# Shaping a minibinder for a Streptomyces HEPN domain protein

The target is a SAV_6107 family HEPN domain-containing protein from Streptomyces, possibly a single domain of it. Its site is mostly helical, with leucines and alanines bordered by arginines and a few acidic residues.

Target sequence: MPAVQDLLDQAHYGLESASELDNPMAQYAEIHLAALRTAAAVLAALGRPEPTPRRRARIRSAWEVLPEIAPELSEFAEYFGRTARKRARAEAGIPGTVDAHDLEDIRYFTTLFLQRVESLDAIQNPPAVREAGSGNGATAMRRSS

Starting binder, 63 residues: MLTKEELFERALDKAFELLLEASEKGKLSASLVDRLYRIAAATAAKGGDEEEAERKMKEVLKQ

The two are predicted to dock like this:
């Protein structure tokens, strides 16, 4: 899936290059954006969540959507949801909100998040690859429901 | 009155909603994510509003 690879490549690039930015707030925001690209890769690989009546009335953050598509990523969604306000303060130019511990923490969690996403079956074994190993039937049924 | 950080958070949530729609059409990419993110950030930085951010994001999606 080209979109998935593109998003993961750019997430790696952002995570690895963030230290080149001049200040901790910019570095923090860049790493959080790498996490957002990673979440988008999961979306591209797994598709949209099932809507529920309670949820369709309001716009949801990426971190509220992610557990619905990939419950095994809930711990990461919790972390990035909890720190989204600090990222927003950094992007708004509010000084003094990011220290070295914040940077070490977000780098650690974003690295683990990328690793976990890259280990997901849907990422490692895209539908076309997964079906190739068993079938040589022409119109064999693909189970999608 | 929204703070700049609150405006950014809301604009980014709107961006992600639009990215979900783009994904259903096979149009998701890192470039699209980055472009919508930058619109949210720029709009918040100058004290705009959610409707301004959404309008600009939808223009990008029409291209």
């Amino acid at each position: 899936m080209p979109a998935v690879q593109d998003l993961l490549d750019q997430a790696h690039y952002g995570l690895e290059s963030a230290s080149e930015l001049d200040n901790p707030m910019a570095q923090y925001a860049e790493i959080h954006l790498a996490a957002l690209r990673t979440a988008a890769a999961v979306l591209a690989a797994l598709g949209r969540p099932e809507p529920t009546p309670r949820r369709r009335a309001r716009i949801r953050s990426a971190w509220e959507v992610l557990p619905e598509i990939a419950p095994e990523l809930s711990e990461f969604a919790e972390y990035f949801g909890r720190t989204a306000r600090k990222r927003a303060r950094a992007e708004a130019g509010i000084p003094g909100t990011v220290d070295a511990h914040d940077l070490e923490d977000i780098r650690y969690f974003t690295t683990l998040f990328l690793q976990r996403v890259e280990s997901l079956d849907a990422i490692q074994n895209p539908p076309a690859v997964r079906e190739a190993g068993s079938g040589n039937g022409a119109t064999a049924m693909r189970r999608s429901s | 009155m929204l703070t700049k950080e609150e405006l950014f958070e809301r604009a980014l949530d709107k961006a992600f909603e639009l990215l979900l729609e783009a994904s259903e059409k096979g149009k998701l990419s890192a470039s699209l994510v980055d472009r919508l993110y930058r619109i949210a950030a720029a709009t918040a930085a100058k004290g705009g509003d959610e409707e301004e951010a959404e309008r600009k994001m939808k223009e990008v999606l029409k291209q």

Every structure and every effect on binding described here is computed, not measured. Each variant mutates the template, the best binder so far, which stays in place until a variant scores above it. Mutated residues always belong to the binder, and the partners they touch to the target.

## 1. E5D, L19F, V33T, R38K

Binder Glu5 forms salt bridges with target Arg85 and Arg89, and binder Arg38 with target Glu30, while Leu19 and Val33 only graze the site. What happens when all four change?

Result: The variant scores far below the template. Asp5 keeps both bridges, but Lys38 and Phe19 find no steady partner, and Thr33 sets a partly polar side chain against target Leu7. The lost Glu30 bridge may contribute.

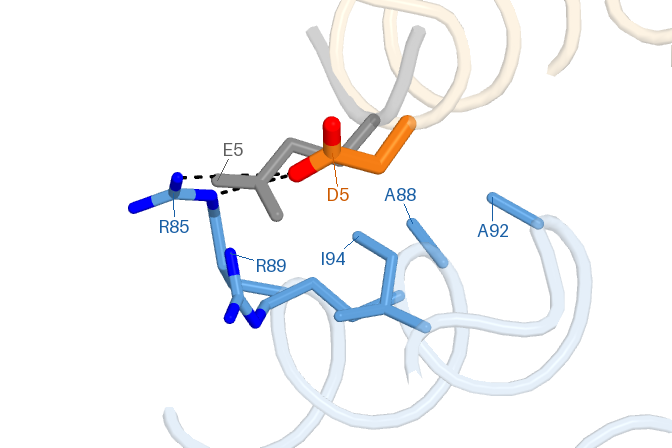
E5D near target Arg85 and Arg89, with the old side chain gray, the new one orange and target residues blue. These views use one predicted model apiece and draw its polar contacts as dashes; the text goes by what most predictions agree on, which may be fewer bonds.

## 2. L20M

Leu20, in the binder's first helix, rests on target Leu43 and Val65. How does methionine compare?

Result: It scores above the template, and L20M is carried forward. Met20 keeps both contacts and reaches target Arg48, which also gains a salt bridge to binder Glu17. A longer, flexible nonpolar chain probably fits this patch better.

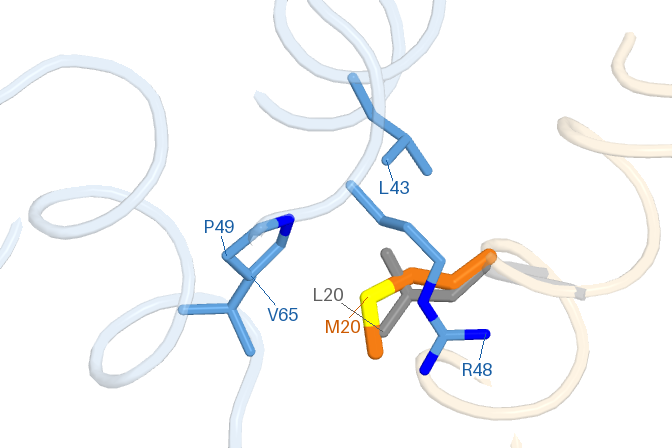
L20M beside target Leu43, Arg48 and Val65.

## 3. E5K, D13N, E17K, Y37E

Glu5 pairs with target Arg89 and Glu17 with Arg48. Asp13 lies on Arg60 and Ser61, while Tyr37 touches Leu33 and hydrogen-bonds to Glu91. What does redistributing charge do?

Result: This combination scores far below the template. Both salt bridges disappear, and Glu37 gains one with target Arg87 but sits near the like-charged Glu91. Removing three acids from the first helix plausibly suits this arginine-rich surface poorly.

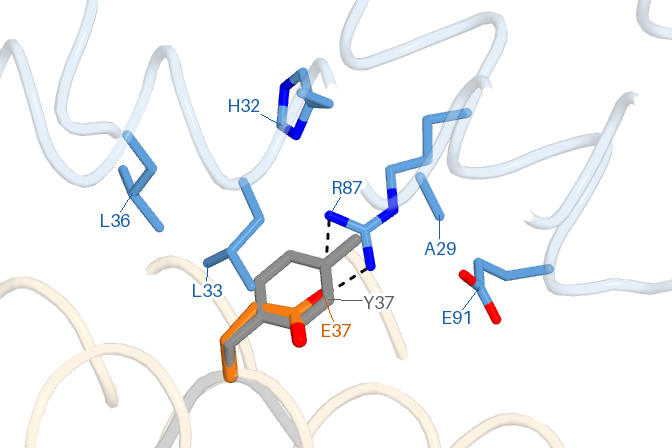
Y37E among target Leu33, Arg87 and Glu91.

## 4. E9K, D13P, E24Q, S29A

Glu9 touches target Ala88, Asp13 meets Arg60 and Ser61, Glu24 pairs with Arg48, and loop residue Ser29 skims Asp6 and Leu7. How do their replacements fare?

Result: They score far below the template, and the binder cannot be placed reliably. Proline may disrupt the first helix, since it lacks the backbone hydrogen that helical bonding needs, though the four effects cannot be separated.

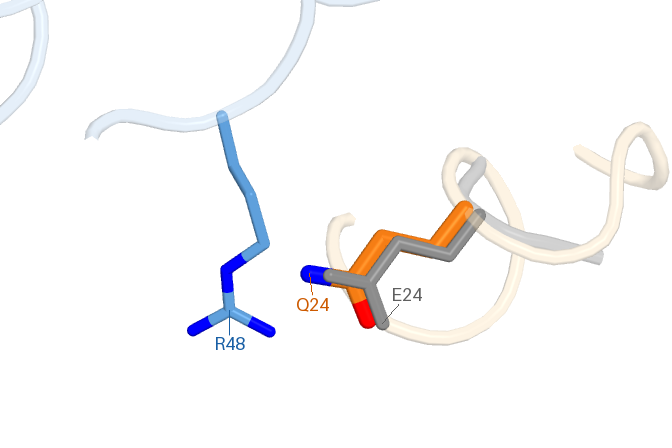
E24Q near target Arg48, with the variant superimposed on the earlier design's pose.

## 5. F8Y

Phe8, in the first helix, lies against target Arg87, Ala88 and Glu91. What difference does an added hydroxyl make?

Result: Tyrosine scores below the template. It touches the same three residues, so the contacts offer no clear explanation. One possibility is that the hydroxyl sheds water without gaining a partner.

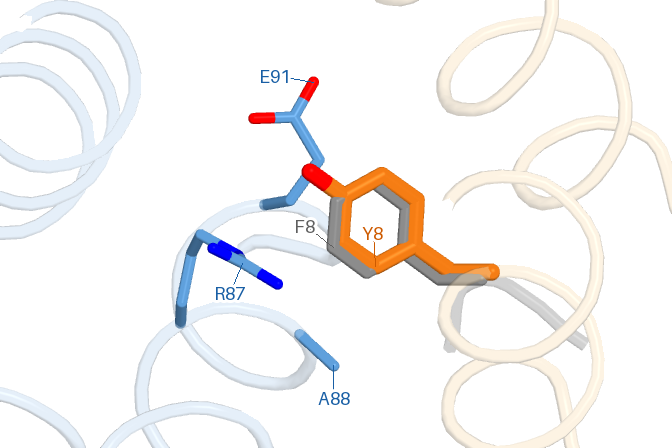
F8Y against target Arg87, Ala88 and Glu91.

## 6. F16S, E21Q, Y37R, A41Q

Phe16 covers target Leu36, Ala62 and Val65, and Tyr37 meets Leu33 and Glu91. Glu21 and Ala41 make only glancing contact. What follows from changing them together?

Result: The binder scores far below the template and adopts a different pose. Ser16 hardly reaches the target, while binder Arg37 and Gln41 hydrogen-bond to its backbone. Losing the ring at 16 may remove a hydrophobic anchor.

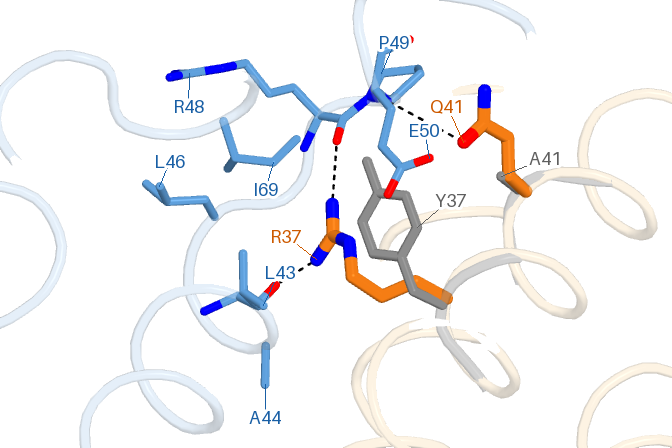
Y37R and A41Q near target Leu43, Arg48, Pro49 and Glu50, with the old binder superimposed on the new pose.

## 7. F8W, L12M, E17D, A30L

Phe8 sits by target Ala88, Leu12 brushes Leu36, and Glu17 pairs with Arg48. Ala30, in the second helix, touches Asp6, Leu7 and Gln10. How does resizing these side chains turn out?

Result: The variant scores below the template. Trp8 and Leu30 keep their neighbours, but Asp17 trades the Arg48 bridge for contact with Ile59, and position 30 loses a backbone hydrogen bond to Asp6. Those losses or the bulkier ring could be responsible.

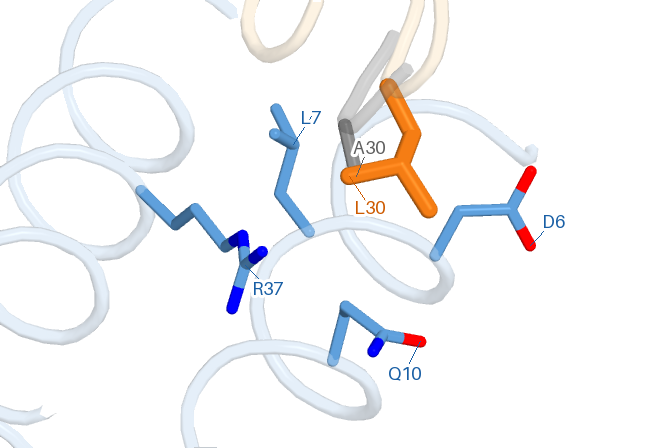
A30L beside target Asp6, Leu7 and Gln10.

## 8. E5Y

Glu5 leans on target Ala88 and forms a salt bridge with Arg89. What does an aromatic ring do here?

Result: It scores about level with the template, which keeps Glu5. Tyr5 still touches both residues and adds target Ile94. That packing may offset the loss of its own bridge and the one from binder Glu17 to Arg48.

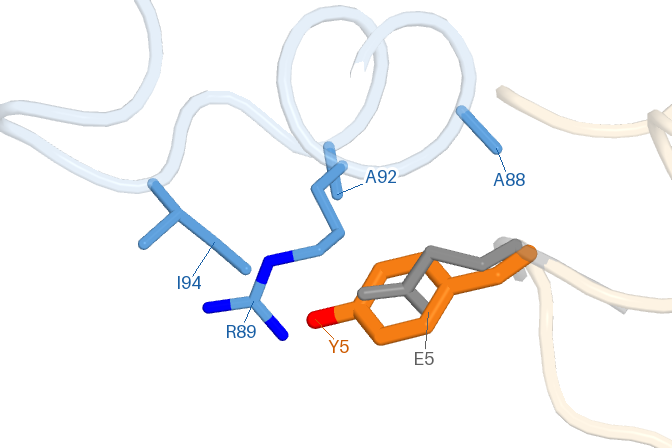
E5Y near target Ala88, Arg89 and Ile94.

## 9. E5D, L12Y, E17S, D49S

Glu5 and Glu17 pair with target Arg89 and Arg48, Leu12 grazes Leu36, and loop residue Asp49 has no lasting contact. Where does this set land?

Result: It scores below the template. Tyr12 gains a hydrogen bond to target Glu91 and Asp5 pairs with Arg85, but Ser17 has no bridge. Tyr12 also meets target Arg87 as binder Phe8 leaves it, suggesting that the rings compete.

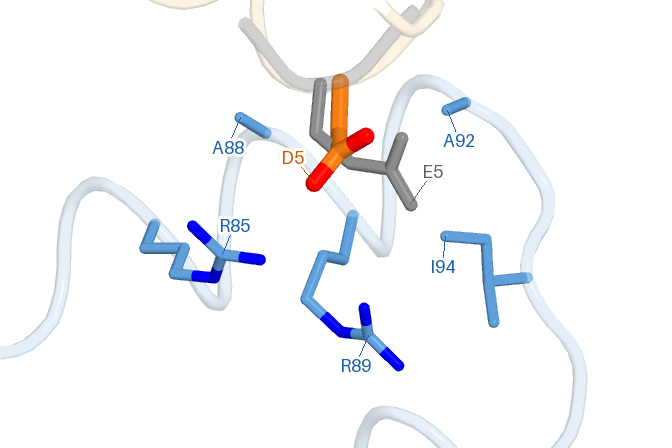
E5D beside target Arg85, Ala88 and Arg89.

## 10. E17F, M20R, S31M, A41M

Glu17 pairs with target Arg48, and Met20 spans Leu43, Arg48 and Val65. Ser31 and Ala41 are peripheral. What comes of enlarging all four?

Result: Together they score below the template. Arg20 bridges to target Glu50 but approaches the positive Arg60, and binder positions 17 and 24 both lose their bridges to Arg48. A positive charge among these arginines is probably unfavorable.

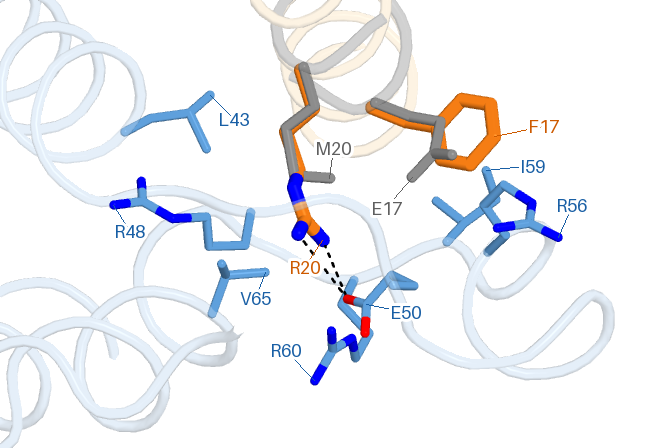
M20R and E17F among target Arg48, Glu50, Ile59 and Arg60.

## 11. E5I, S23K, L28F, S29Y

Glu5 pairs with target Arg89, and Ser23 touches Leu43. In the binder's loop, Leu28 nestles among target Leu7, Ala40, Leu43 and Ala44, while Ser29 makes little contact. How does the site respond?

Result: The variant scores below the template. Lys23 hydrogen-bonds to the backbone of target Ala44, while Phe28 gains Ala3 but leaves Ala40 and Leu43. The ring may fit less snugly than leucine.

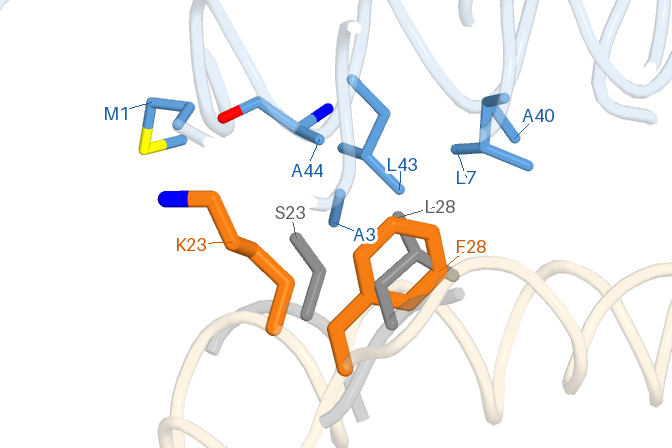
L28F and S23K near target Ala3, Leu7, Leu43 and Ala44.

## 12. F16W, S23F, E24D, Y37D

Phe16 contacts target Leu36, Ala62 and Val65, Ser23 touches Leu43, Glu24 pairs with Arg48, and Tyr37 hydrogen-bonds to Glu91. What do two larger and two smaller side chains bring?

Result: This variant scores above the template, and all four mutations are carried forward. Trp16 spreads over target Leu36, Ala39, Ala40, Leu43, Ser61 and Ala62, and Phe23 covers Leu43, Ala44 and Gly47. Asp24 keeps the Arg48 bridge, though binder Glu17 loses its own, and Asp37 pairs with Arg87 despite nearby Glu91. Burying more nonpolar surface is a likely benefit, but no single mutation can take the credit.

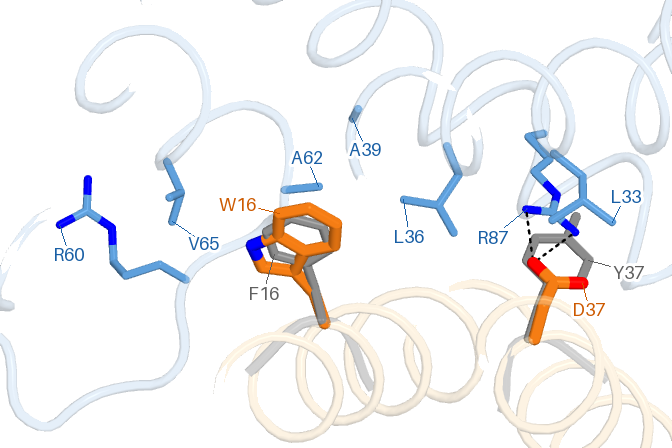
F16W and Y37D among target Leu33, Leu36, Ala39, Ala62 and Arg87.

## 13. F8S

In the new template, Phe8 still rests on target Arg87, Ala88 and Glu91. How does a small polar residue compare?

Result: Serine scores below the template. It keeps Ala88 and hydrogen-bonds to Glu91, but no longer reaches Arg87. One hydrogen bond apparently cannot replace the ring's broad packing.

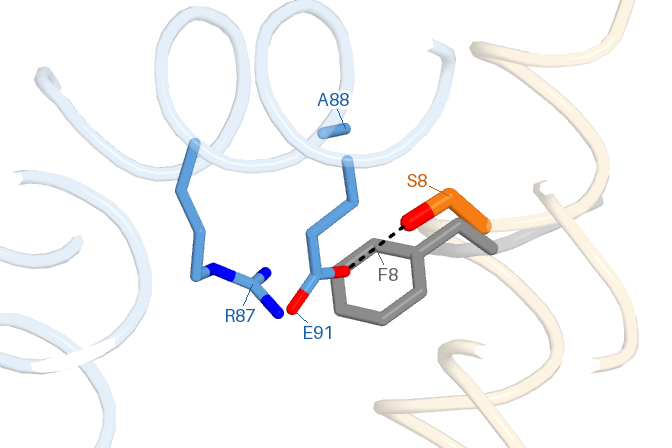
F8S beside target Arg87, Ala88 and Glu91.

## 14. K14Y

Lys14, in the first helix, lies against Ile59 in a target loop. What happens with tyrosine there?

Result: The mutation scores far below the template. Tyr14 makes no stable contact, and binder Glu5 slips off target Arg89. Lysine's flexible chain may suit Ile59 better, but these small changes do not fully explain so large a drop.

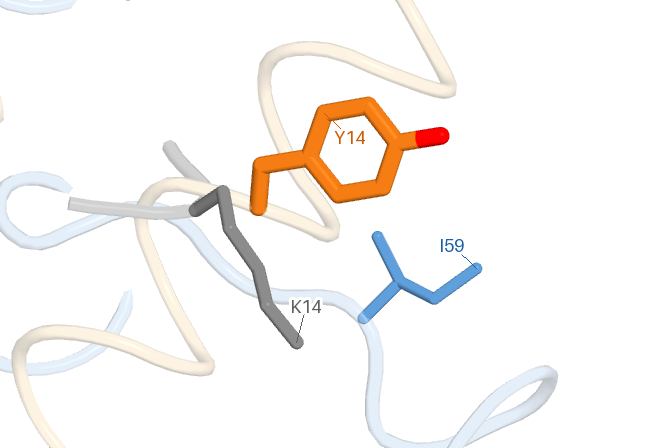
K14Y near target Ile59.

## 15. E9K

Glu9, in the first helix, touches target Ala88 and now pairs with Arg85. What does reversing its charge do?

Result: The variant scores roughly even with the template, so Glu9 stays. Lys9 has no steady partner, but binder Glu5 takes over the Arg85 bridge, which probably compensates.

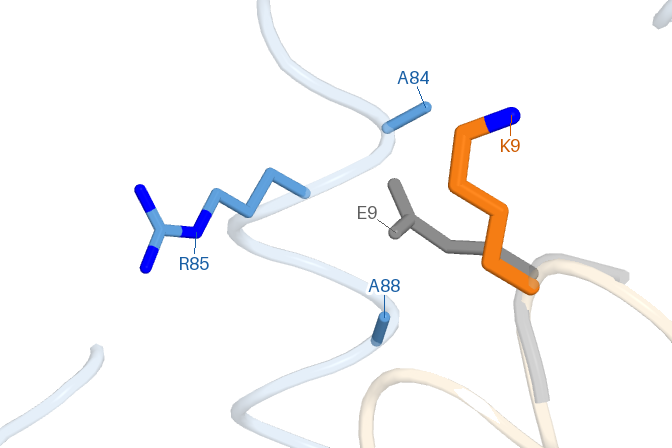
E9K near target Ala84, Arg85 and Ala88.

## 16. E5Q, K14R, L28F, D37V

Glu5 touches target Ala88 and Arg89, Lys14 meets Ile59, Leu28 sits on Leu7, Leu43 and Ala44, and Asp37 pairs with Arg87. How does this combination compare?

Result: It scores below the template. Val37 cannot form the salt bridge, Arg14 scarcely reaches Ile59, and Phe28 again leaves Leu43. Any of these might contribute.

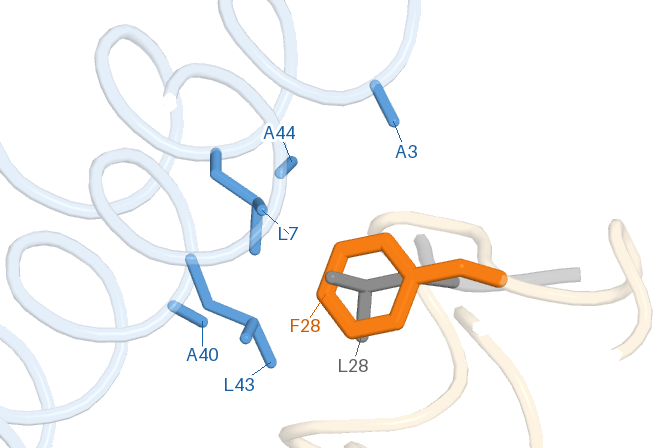
L28F among target Ala3, Leu7, Ala40, Leu43 and Ala44.

## 17. F8L, D13N, D24E, L28V

Phe8 and Leu28 occupy their patches around target Ala88 and Leu7, Asp13 touches Arg60 and Ser61, and Asp24 pairs with Arg48. What do chemically similar replacements do?

Result: They score far below the template. Glu24 keeps the bridge, but Leu8 retains only Ala88 and Val28 almost loses touch with the target. Shrinking two hydrophobic anchors at once is a plausible cause.

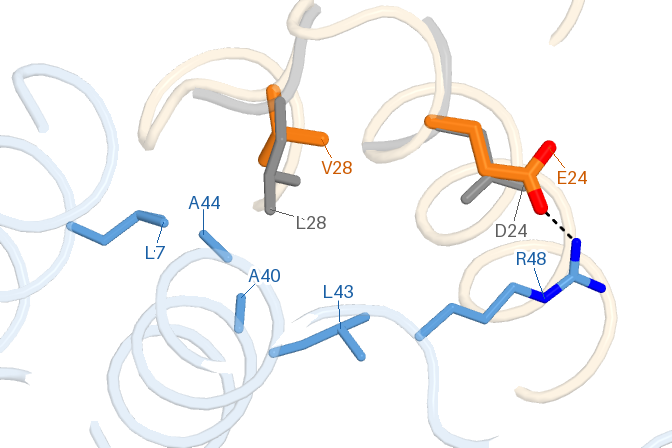
L28V and D24E near target Leu7, Leu43, Ala44 and Arg48.

## 18. D13G

Asp13, midway along the first helix, lies against target Arg60 and Ser61. What if its side chain is removed?

Result: Glycine scores about level with the template, which retains Asp13. Gly13 only skims that target loop, so the aspartate's contacts seem to add little.

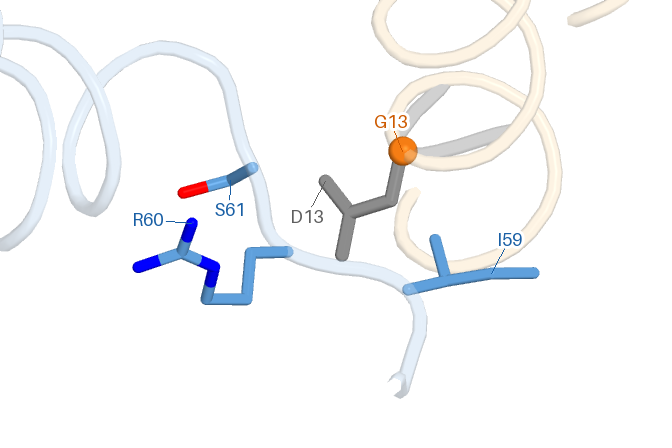
D13G beside target Ile59, Arg60 and Ser61.

## 19. A30L

Ala30 touches target Asp6, Leu7 and Gln10, and its backbone hydrogen-bonds to Asp6. How does leucine fare on its own?

Result: The variant scores on a par with the template and is not adopted. Leu30 loses the hydrogen bond but adds contact with target Arg37, perhaps an even trade. This suggests that A30L alone does not explain variant 7.

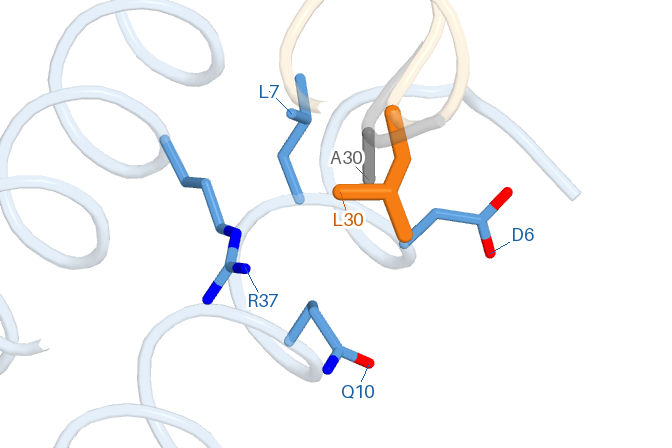
A30L among target Asp6, Leu7, Gln10 and Arg37.

## What this target wants

The best design is variant 12, which carries F16W, L20M, S23F, E24D and Y37D. It scores far above the starting binder, and its interface is predicted with confidence.

Final sequence: MLTKEELFERALDKAWELLMEAFDKGKLSASLVDRLDRIAAATAAKGGDEEEAERKMKEVLKQ

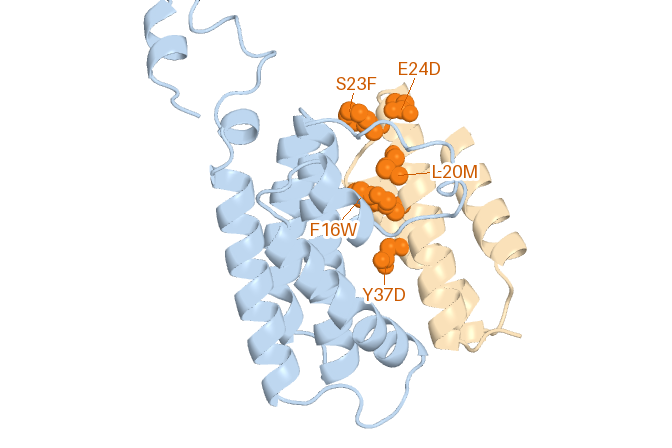
The final complex, with the target pale blue, the binder pale orange and side chains that differ from the start as orange spheres.

The predictions favor broad nonpolar coverage of the target helix from Leu36 to Ala44, supplied by binder Trp16, Met20, Phe23 and Leu28. Among the adopted mutations, only L20M shows its benefit in isolation. Elsewhere on the binder, they favor phenylalanine over tyrosine or serine at 8, and lysine over tyrosine at 14.

Around this core, the favored design sets binder acids at 9, 24, 34 and 37 against target Arg85, Arg48, Arg37 and Arg87, respectively. Not every contact is essential, since binder positions 5, 9, 13 and 30 each accept a substitution with little predicted effect.

The predictions argue against small side chains at binder positions 8, 16 and 28, phenylalanine at 28, positive charge at 17 or 20, and proline within the first helix. Apart from position 8, these warnings come from combined mutations and are less certain.